Designing a minibinder against a DUF2073 domain-containing protein from Acidianus

A surface that mixes hydrophobic side chains with charges and exposed backbone poses a double problem: a binder has to cover the greasy parts while replacing the hydrogen bonds that polar groups lose when water is displaced. The target here, a DUF2073 domain-containing protein from Acidianus, presented such a surface across a loop, a helix and a neighbouring strand. All structures and binding outcomes below were computed, not measured.

Target sequence: MKEEIFLARDKCDLKTKMRECELIDLDKIYGLQETKHADLLLNCGELVIIIEETSTMRSADVTQIISTIDNLMKDKEKYGIRTDPKKYIGIVHSNSRVDSIGIKFLHSKTKGKMILNIANCCDDLPKKIRKYFSK

Starting binder, 89 residues: NILDELVDEAHNLAKQFEEVLRELKDEDANEWFDVNSHKMATLGVDIGQSEDPEERQEFIDEARELFERFRRVLKIVRRMLRRKRRRRQ

A model of the two together, with the target as the first chain:
């Protein structure tokens, strides 16, 4: 049952496509807590990627990613992070639309070490992640 | 402050489209908006993150072309909504 739930969350097969990184289901870290958090953590060493899987991208999805990154920055060991990452990338993986408020949030909330982006399909997601590896 | 202006325009166009789609239950119109609202958001991110002025200008030009397409399609879906309203009476 746990493996079936995890596989449903990694619907793009990031575990295989990004094998140089460690993919973590954030439900395993948060458990039954009511704390809002994103779905997936991809630990690539100098880059940490937080992914929210949704159909319609809304401002709440952006807020949830930001909260997860903020919590991670305050307690890296809880998430299995032993380094000091250069960048934290939040990606909303949306297979549908971006609502009008979400458009404003995505642009206005990118700052500092935190960079926000979106992806529209399973081919797009690893391609966008890999753009941040260069330089 | 070109990026803020582009983001405001994208927001306003998306909002107008959403208002039509709430009543218009057309499958093709909803699919068009799904694809193109995503393109609009992606261009905003690309413009904001681009360091090369020529690349950034290409993204800006793409955004303006998409806004024109949004305006044209918005006219079409508003006409579809008016026809739907007439059929209900």
């Amino acid at each position: 049952m746990k493996e079936e739930i995890f596989l449903a969350r990694d619907k793009c097969d990031l575990k295989t496509k990004m094998r140089e990184c460690e993919l973590i289901d954030l439900d395993k870290i948060y458990g039954l807590q009511e704390t809002k958090h994103a779905d997936l953590l991809l630990n690539c060493g100098e880059l940490v990627i937080i992914i929210e899987e949704t159909s319609t991208m809304r401002s709440a999805d952006v807020t949830q990613i930001i909260s997860t990154i903020d919590n991670l920055m305050k307690d890296k060991e809880k998430y299995g992070i032993r380094t000091d990452p250069k960048k934290y990338i939040g990606i909303v993986h949306s297979n549908s639309r971006v609502d009008s408020i979400g458009i404003k949030f995505l642009h206005s909330k990118t700052k500092g070490k935190m960079i926000l982006n979106i992806a529209n399909c399973c081919d797009d997601l690893p391609k966008k992640i890999r753009k941040y590896f260069s330089k | 402050n070109i990026l803020d202006e582009l983001v405001d325009e994208a927001h306003n166009l998306a909002k107008q489209f959403e208002e039509v789609l709430r009543e218009l239950k057309d499958e093709d119109a909803n699919e068009w908006f799904d694809v193109n609202s995503h393109k609009m958001a992606t261009l905003g991110v690309d413009i904001g993150q681009s360091e090369d002025p020529e690349e950034r200008q290409e993204f800006i030009d793409e955004a303006r072309e998409l806004f024109e397409r949004f305006r044209r399609v918005l006219k079409i879906v508003r006409r579809m909504l008016r026809r739907k309203r007439r059929r209900r009476q």

In the starting model, the binder's first helix lay against the target's helix from Ser100 to His107, with a salt bridge between binder Asp8 and target Lys104. Its second helix crossed the target's loop around Arg97 and Val98 and reached the strand around Asn117. Each step made one mutation in the parent sequence, meaning the best design found up to that point.

The first step put phenylalanine in place of His11 on the binder's first helix, and predicted recognition of the target was better. Histidine had rested against target Ser100 and Lys104 and hydrogen-bonded to the Ser100 backbone. Phenylalanine gave up that bond but kept both neighbours and added target Ile101. Covering this hydrophobic side chain with a nonpolar ring was probably worth more than the lost bond. Phe11 entered the parent sequence.

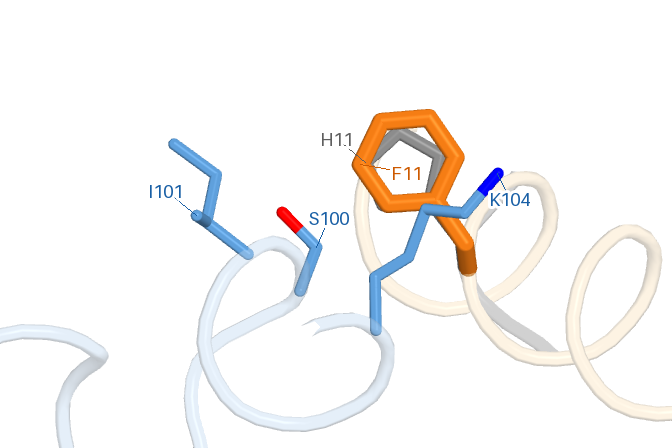
Phenylalanine (orange) in place of binder His11 (gray), with target Ser100, Ile101 and Lys104 in blue. Dashes in these pictures mark polar contacts in a single prediction; only those that persist from model to model count as bonds in the text.

Leucine in place of Phe11 greatly weakened predicted binding. The ring had lain across target Ser100, Ile101 and Lys104, but the leucine variant could not be placed reliably on the target, so its contacts could not be read. Hydrophobicity alone was apparently insufficient here, and Phe11 stayed.

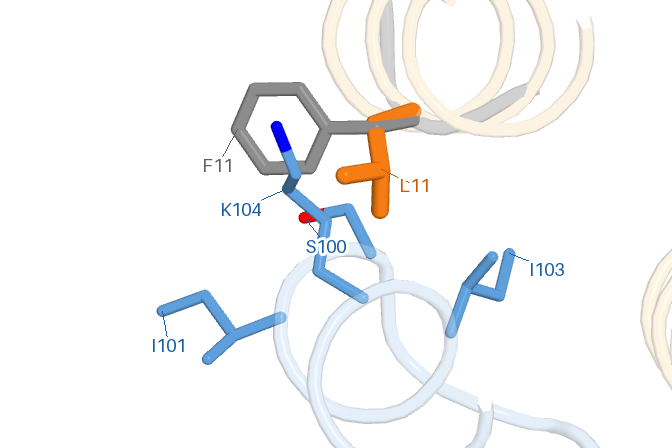
Leucine in place of Phe11, superimposed on the parent's pose, with target Ser100, Ile101, Ile103 and Lys104.

With methionine in place of Ala14, one turn along the same helix, modelled affinity rose. Alanine had reached only target Ser100, whereas methionine also met Val98 and Ile103. Binder Asp34, Ser37 and Met40 also settled against target Ser96, Val98 and Ile103, respectively. A long, flexible, nonpolar side chain plausibly filled space that a methyl group had left empty. Met14 was carried forward.

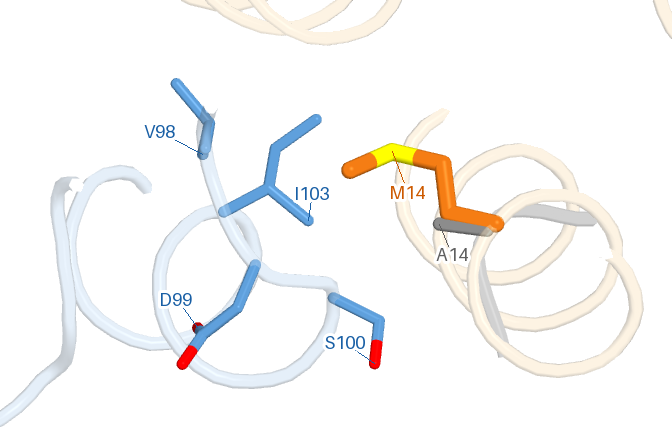
Methionine in place of Ala14, with target Val98, Asp99, Ser100 and Ile103.

For asparagine in place of Met14, the computed binding outlook was negative. Asparagine still touched target Ser100 and Ile103 but lost Val98, and the packing by binder Ser37 and Met40 disappeared. A new salt bridge from binder Asp46 to target Lys131 did not compensate. A short polar amide probably suited these hydrophobic neighbours poorly, and the parent sequence kept methionine.

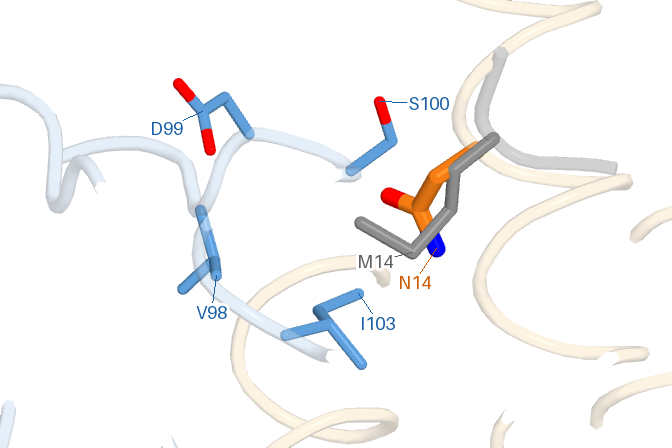
Asparagine in place of Met14, beside target Val98, Asp99, Ser100 and Ile103.

In the variant with glutamine in place of Val45, on the binder's second helix, predicted recognition was much poorer. Valine had sat against target Leu106 and Asn117. Glutamine kept Asn117 and hydrogen-bonded to the target's Ile118 backbone, but lost Leu106. Binder Gln49 also lost its bond to the target's Leu116 backbone and its packing against Tyr132, and binder Asp4 its bond to target His107. Accommodating the longer side chain may have shifted the binder, so that one new hydrogen bond came at the expense of others. Val45 was retained.

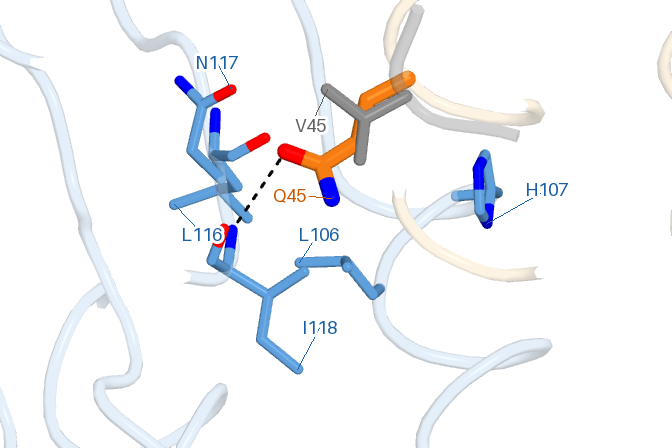
Glutamine in place of Val45, with target Leu106, His107, Leu116, Asn117 and Ile118.

Leucine in place of Gly44, the adjacent binder residue, greatly strengthened predicted binding. Glycine had made no consistent contact, and leucine only grazed target Ile103. Binder Thr42 gained a hydrogen bond to target Lys128, while binder Met14, His38 and Met40 lost contact with target Val98, Ile118 and Ile103, respectively. These changes did not explain so large a gain. Leucine favors a helix far more than glycine does, so it may have steadied the binder itself. Leu44 joined Phe11 and Met14 in the parent sequence.

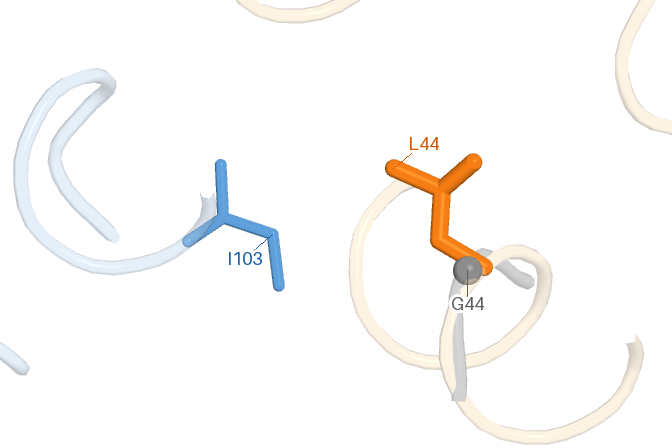
Leucine in place of Gly44, with target Ile103.

When valine was put in place of Leu21 on the first helix, modelled affinity held. Both side chains made only glancing contact with target Arg97. Binder Met14 regained target Val98, while binder Glu18 came close to the similarly charged target Asp99. Position 21 seemed too peripheral for a smaller side chain to matter, and the mutation was not adopted.

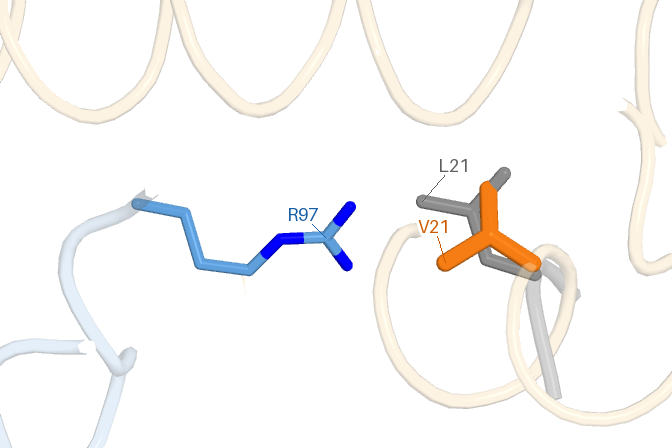
Valine in place of Leu21, with target Arg97.

For glutamine in place of Glu18, also on the first helix, the predicted outlook was neutral. Glutamate had hydrogen-bonded to both the side chain and the backbone of target Ser100. Glutamine preserved those bonds and added one to target Asp99, although binder His38 lost its bond to the target's Ser96 backbone. This suggested that reach and hydrogen bonding mattered more than negative charge. The parent sequence kept Glu18.

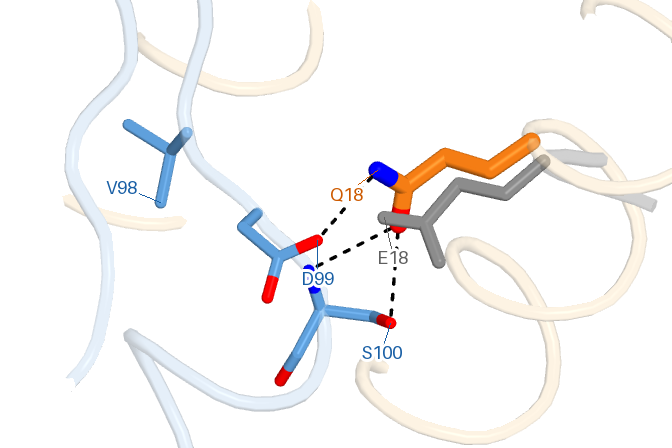
Glutamine in place of Glu18, with target Val98, Asp99 and Ser100.

In the variant with phenylalanine in place of Leu21, computed recognition was intact. The ring merely brushed target Arg97, as leucine had, and the changes at binder Met14 and Glu18 matched those seen with valine. Neither a smaller nor a larger hydrophobic residue had found anything more to grip, so Leu21 remained.

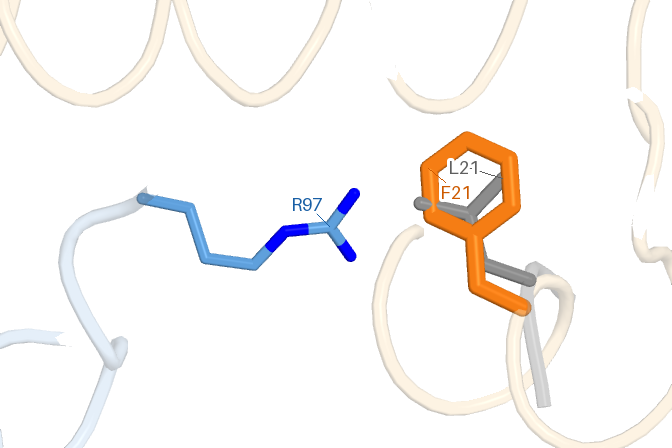
Phenylalanine in place of Leu21, beside target Arg97.

Tyrosine in place of Phe11 left predicted binding essentially unchanged. Its ring covered the same target residues, Ser100, Ile101 and Lys104, and its hydroxyl found no hydrogen-bonding partner on the target. The flat aromatic face shared by the two side chains was probably what counted. Phenylalanine stayed in the parent sequence.

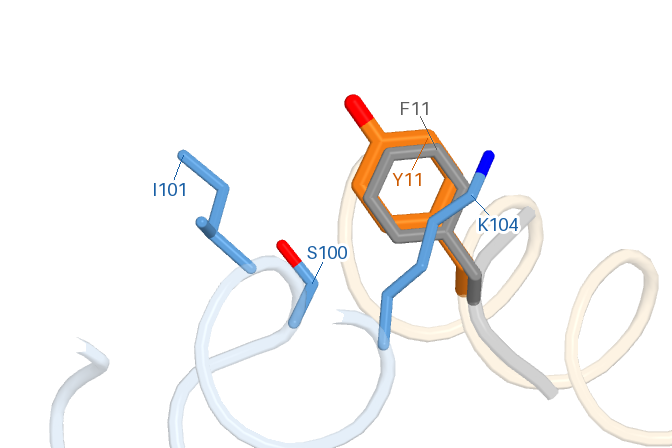
Tyrosine in place of Phe11, with target Ser100, Ile101 and Lys104.

With alanine in place of Leu44, modelled affinity fell. Both residues only skimmed target Ile103, but the bond from binder Thr42 to target Lys128 vanished, and binder Met14 and His38 recovered the contacts they had made when position 44 was glycine. Alanine is also a good helix former, so helix stability was unlikely to be the whole explanation for leucine's advantage. Its bulk may have influenced how the helices sat on the target. Leu44 was kept.

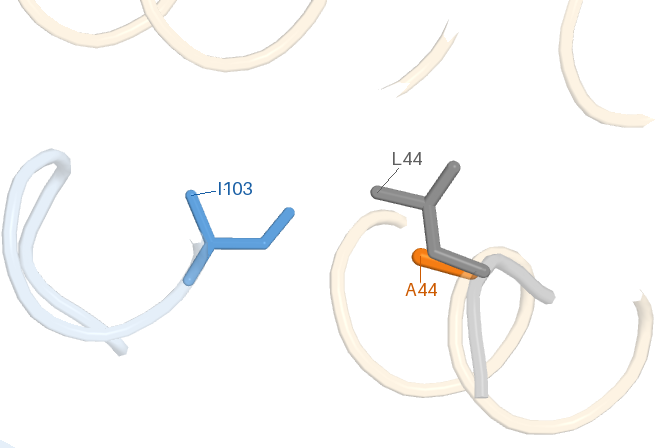
Alanine in place of Leu44, beside target Ile103.

For alanine in place of Met14, a return to the starting residue, the computed outlook was negative. Alanine retained target Ser100 but could not reach Ile103. On the second helix, binder Asp34 and Ser37 lost their packing against target Ser96 and Val98, and binder His38 lost a hydrogen bond to target Ser94. Methionine thus appeared to support the surrounding interface even with Leu44 present, and it stayed.

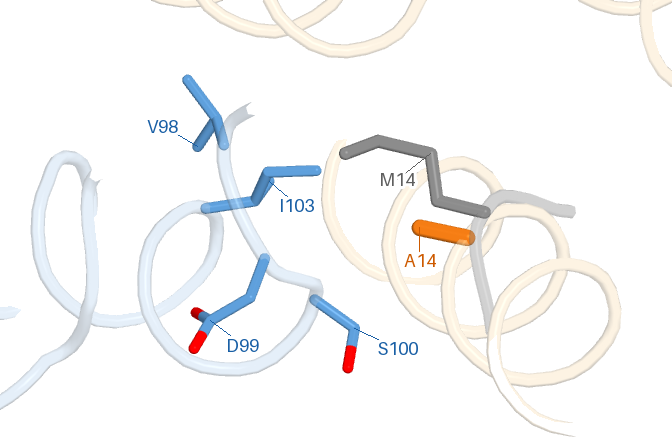
Alanine in place of Met14, with target Val98, Asp99, Ser100 and Ile103.

In the variant with valine in place of Glu18, predicted recognition was poorer. The hydrogen bonds to target Ser100 were gone, leaving only a faint contact with Arg97, and binder Met14 exchanged target Ile103 for Val98. Valine's short hydrocarbon side chain cannot accept a hydrogen bond, which probably accounted for the loss. The mutation was dropped.

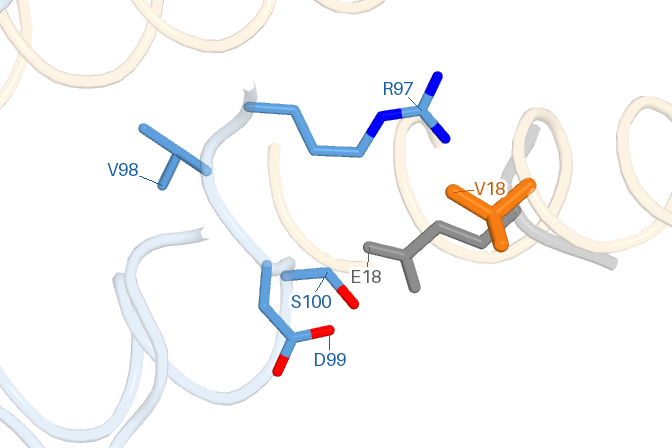
Valine in place of Glu18, with target Arg97, Val98, Asp99 and Ser100.

Glutamate in place of Phe11 weakened predicted binding. It stayed against target Ser100 and Lys104 and formed a salt bridge with the lysine, but no longer touched Ile101. Salt bridges at a protein surface often yield little because water already solvates both charges well, and this one apparently could not repay the loss of the ring. Phe11 was retained.

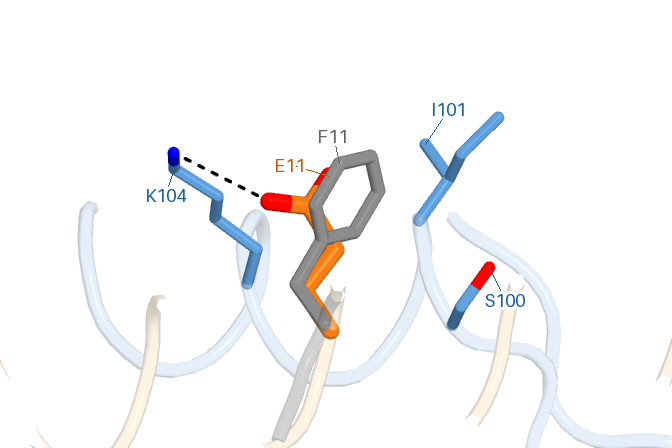
Glutamate in place of Phe11, beside target Ser100, Ile101 and Lys104.

When histidine was put in place of Glu18, modelled affinity fell sharply. Like valine, it lost the bonds to target Ser100 and scarcely reached Arg97. Histidine can form hydrogen bonds, but its rigid ring presumably could not present them in the required direction. The contacts did not show why the penalty exceeded valine's. The parent sequence was unchanged.

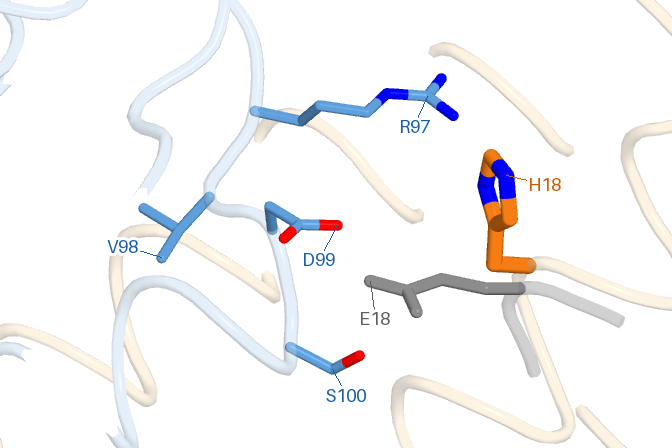
Histidine in place of Glu18, with target Arg97, Val98, Asp99 and Ser100.

For aspartate in place of Glu18, the predicted outlook was negative. Aspartate carries the same charge on a side chain one methylene shorter, yet it lost the bonds to target Ser100 and made only marginal contact with Arg97. Together with the tolerance of glutamine, this pointed to a need for a hydrogen-bonding group at a particular distance from the helix. Glu18 stayed.

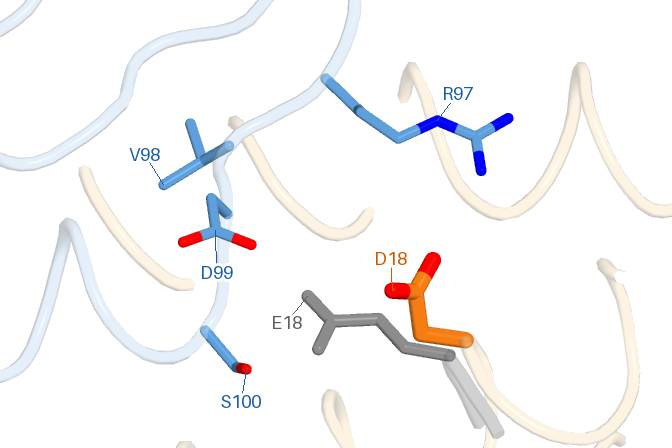
Aspartate in place of Glu18, beside target Arg97, Val98, Asp99 and Ser100.

In the variant with leucine in place of Val45, computed recognition was much poorer. Valine in this parent sequence rested on target Asn117, while leucine also reached Leu106 and Ile118, and binder Met40 and Leu44 closed onto target Ile103. However, binder His38 lost its hydrogen bond to the target's Ser94 backbone, and binder Thr42 its bond to target Lys128. As with glutamine, a larger residue may have displaced the second helix, at a cost that extra packing could not offset. Valine was kept.

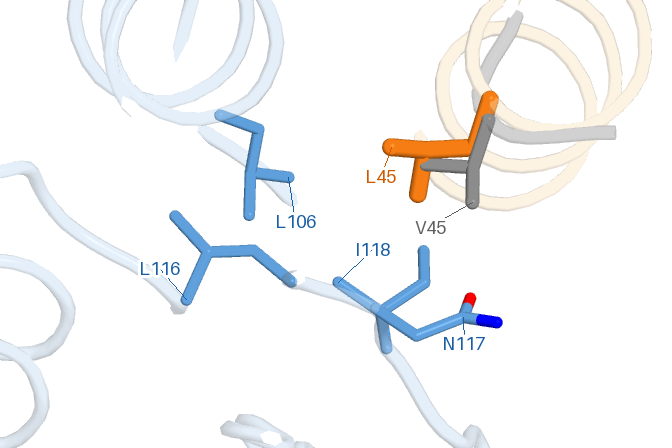
Leucine in place of Val45, with target Leu106, Leu116, Asn117 and Ile118.

Isoleucine in place of Phe11 greatly weakened predicted binding. It lost target Ser100 and Ile101 and touched only Lys104. That lysine in turn lost its contact with binder Val7 and its salt bridge with binder Asp8, and binder Glu18 no longer nestled against target Ser100. A branched aliphatic side chain seemed unable to substitute for a flat ring, echoing the result with leucine. Phe11 remained.

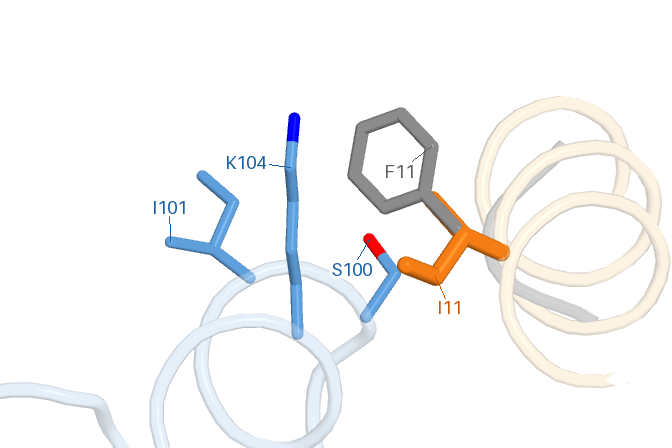
Isoleucine in place of Phe11, with target Ser100, Ile101 and Lys104.

The best design overall carried phenylalanine in place of His11, methionine in place of Ala14 and leucine in place of Gly44. It was predicted to bind far better than the starting binder, and its interface was modelled with confidence.

Final binder: NILDELVDEAFNLMKQFEEVLRELKDEDANEWFDVNSHKMATLLVDIGQSEDPEERQEFIDEARELFERFRRVLKIVRRMLRRKRRRRQ

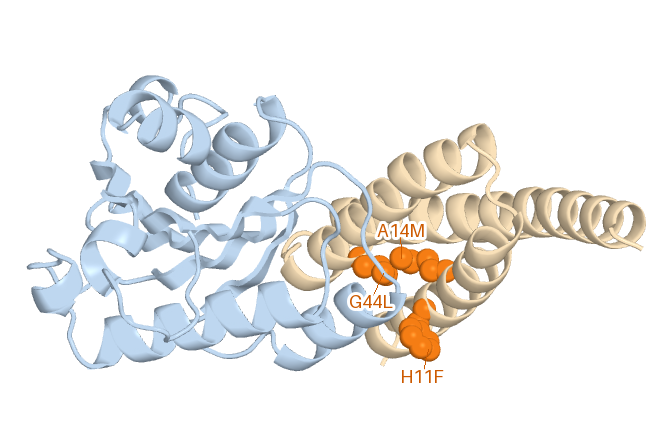
The final complex, with the target pale blue, the binder pale orange, and binder Phe11, Met14 and Leu44 as orange spheres.

Taken together, the predictions favored a first helix fitted closely around target Ser100. Binder position 11 did best with phenylalanine or tyrosine lying across target Ser100, Ile101 and Lys104, and position 14 with a long nonpolar methionine reaching target Ile103. Position 18 called for glutamate or glutamine, long enough to hydrogen-bond to Ser100, whereas position 21 accepted each hydrophobic residue tried. On the second helix, the predictions favored leucine at 44, despite its slight direct contact, and a compact valine at 45 against target Asn117. The final model also held salt bridges from binder Asp8 and Asp34 to target Lys104 and Arg97, and bonds from binder His38 and Gln49 to the target's backbone, though no mutation tested those positions.

The predictions disfavored branched aliphatic residues or glutamate at binder position 11, alanine or asparagine at 14, and valine, aspartate or histidine at 18. They likewise argued against glycine or alanine at 44 and the longer glutamine or leucine at 45. On this target, a new salt bridge, hydrogen bond or packing contact was not enough to raise predicted affinity when it came at the expense of the surrounding fit.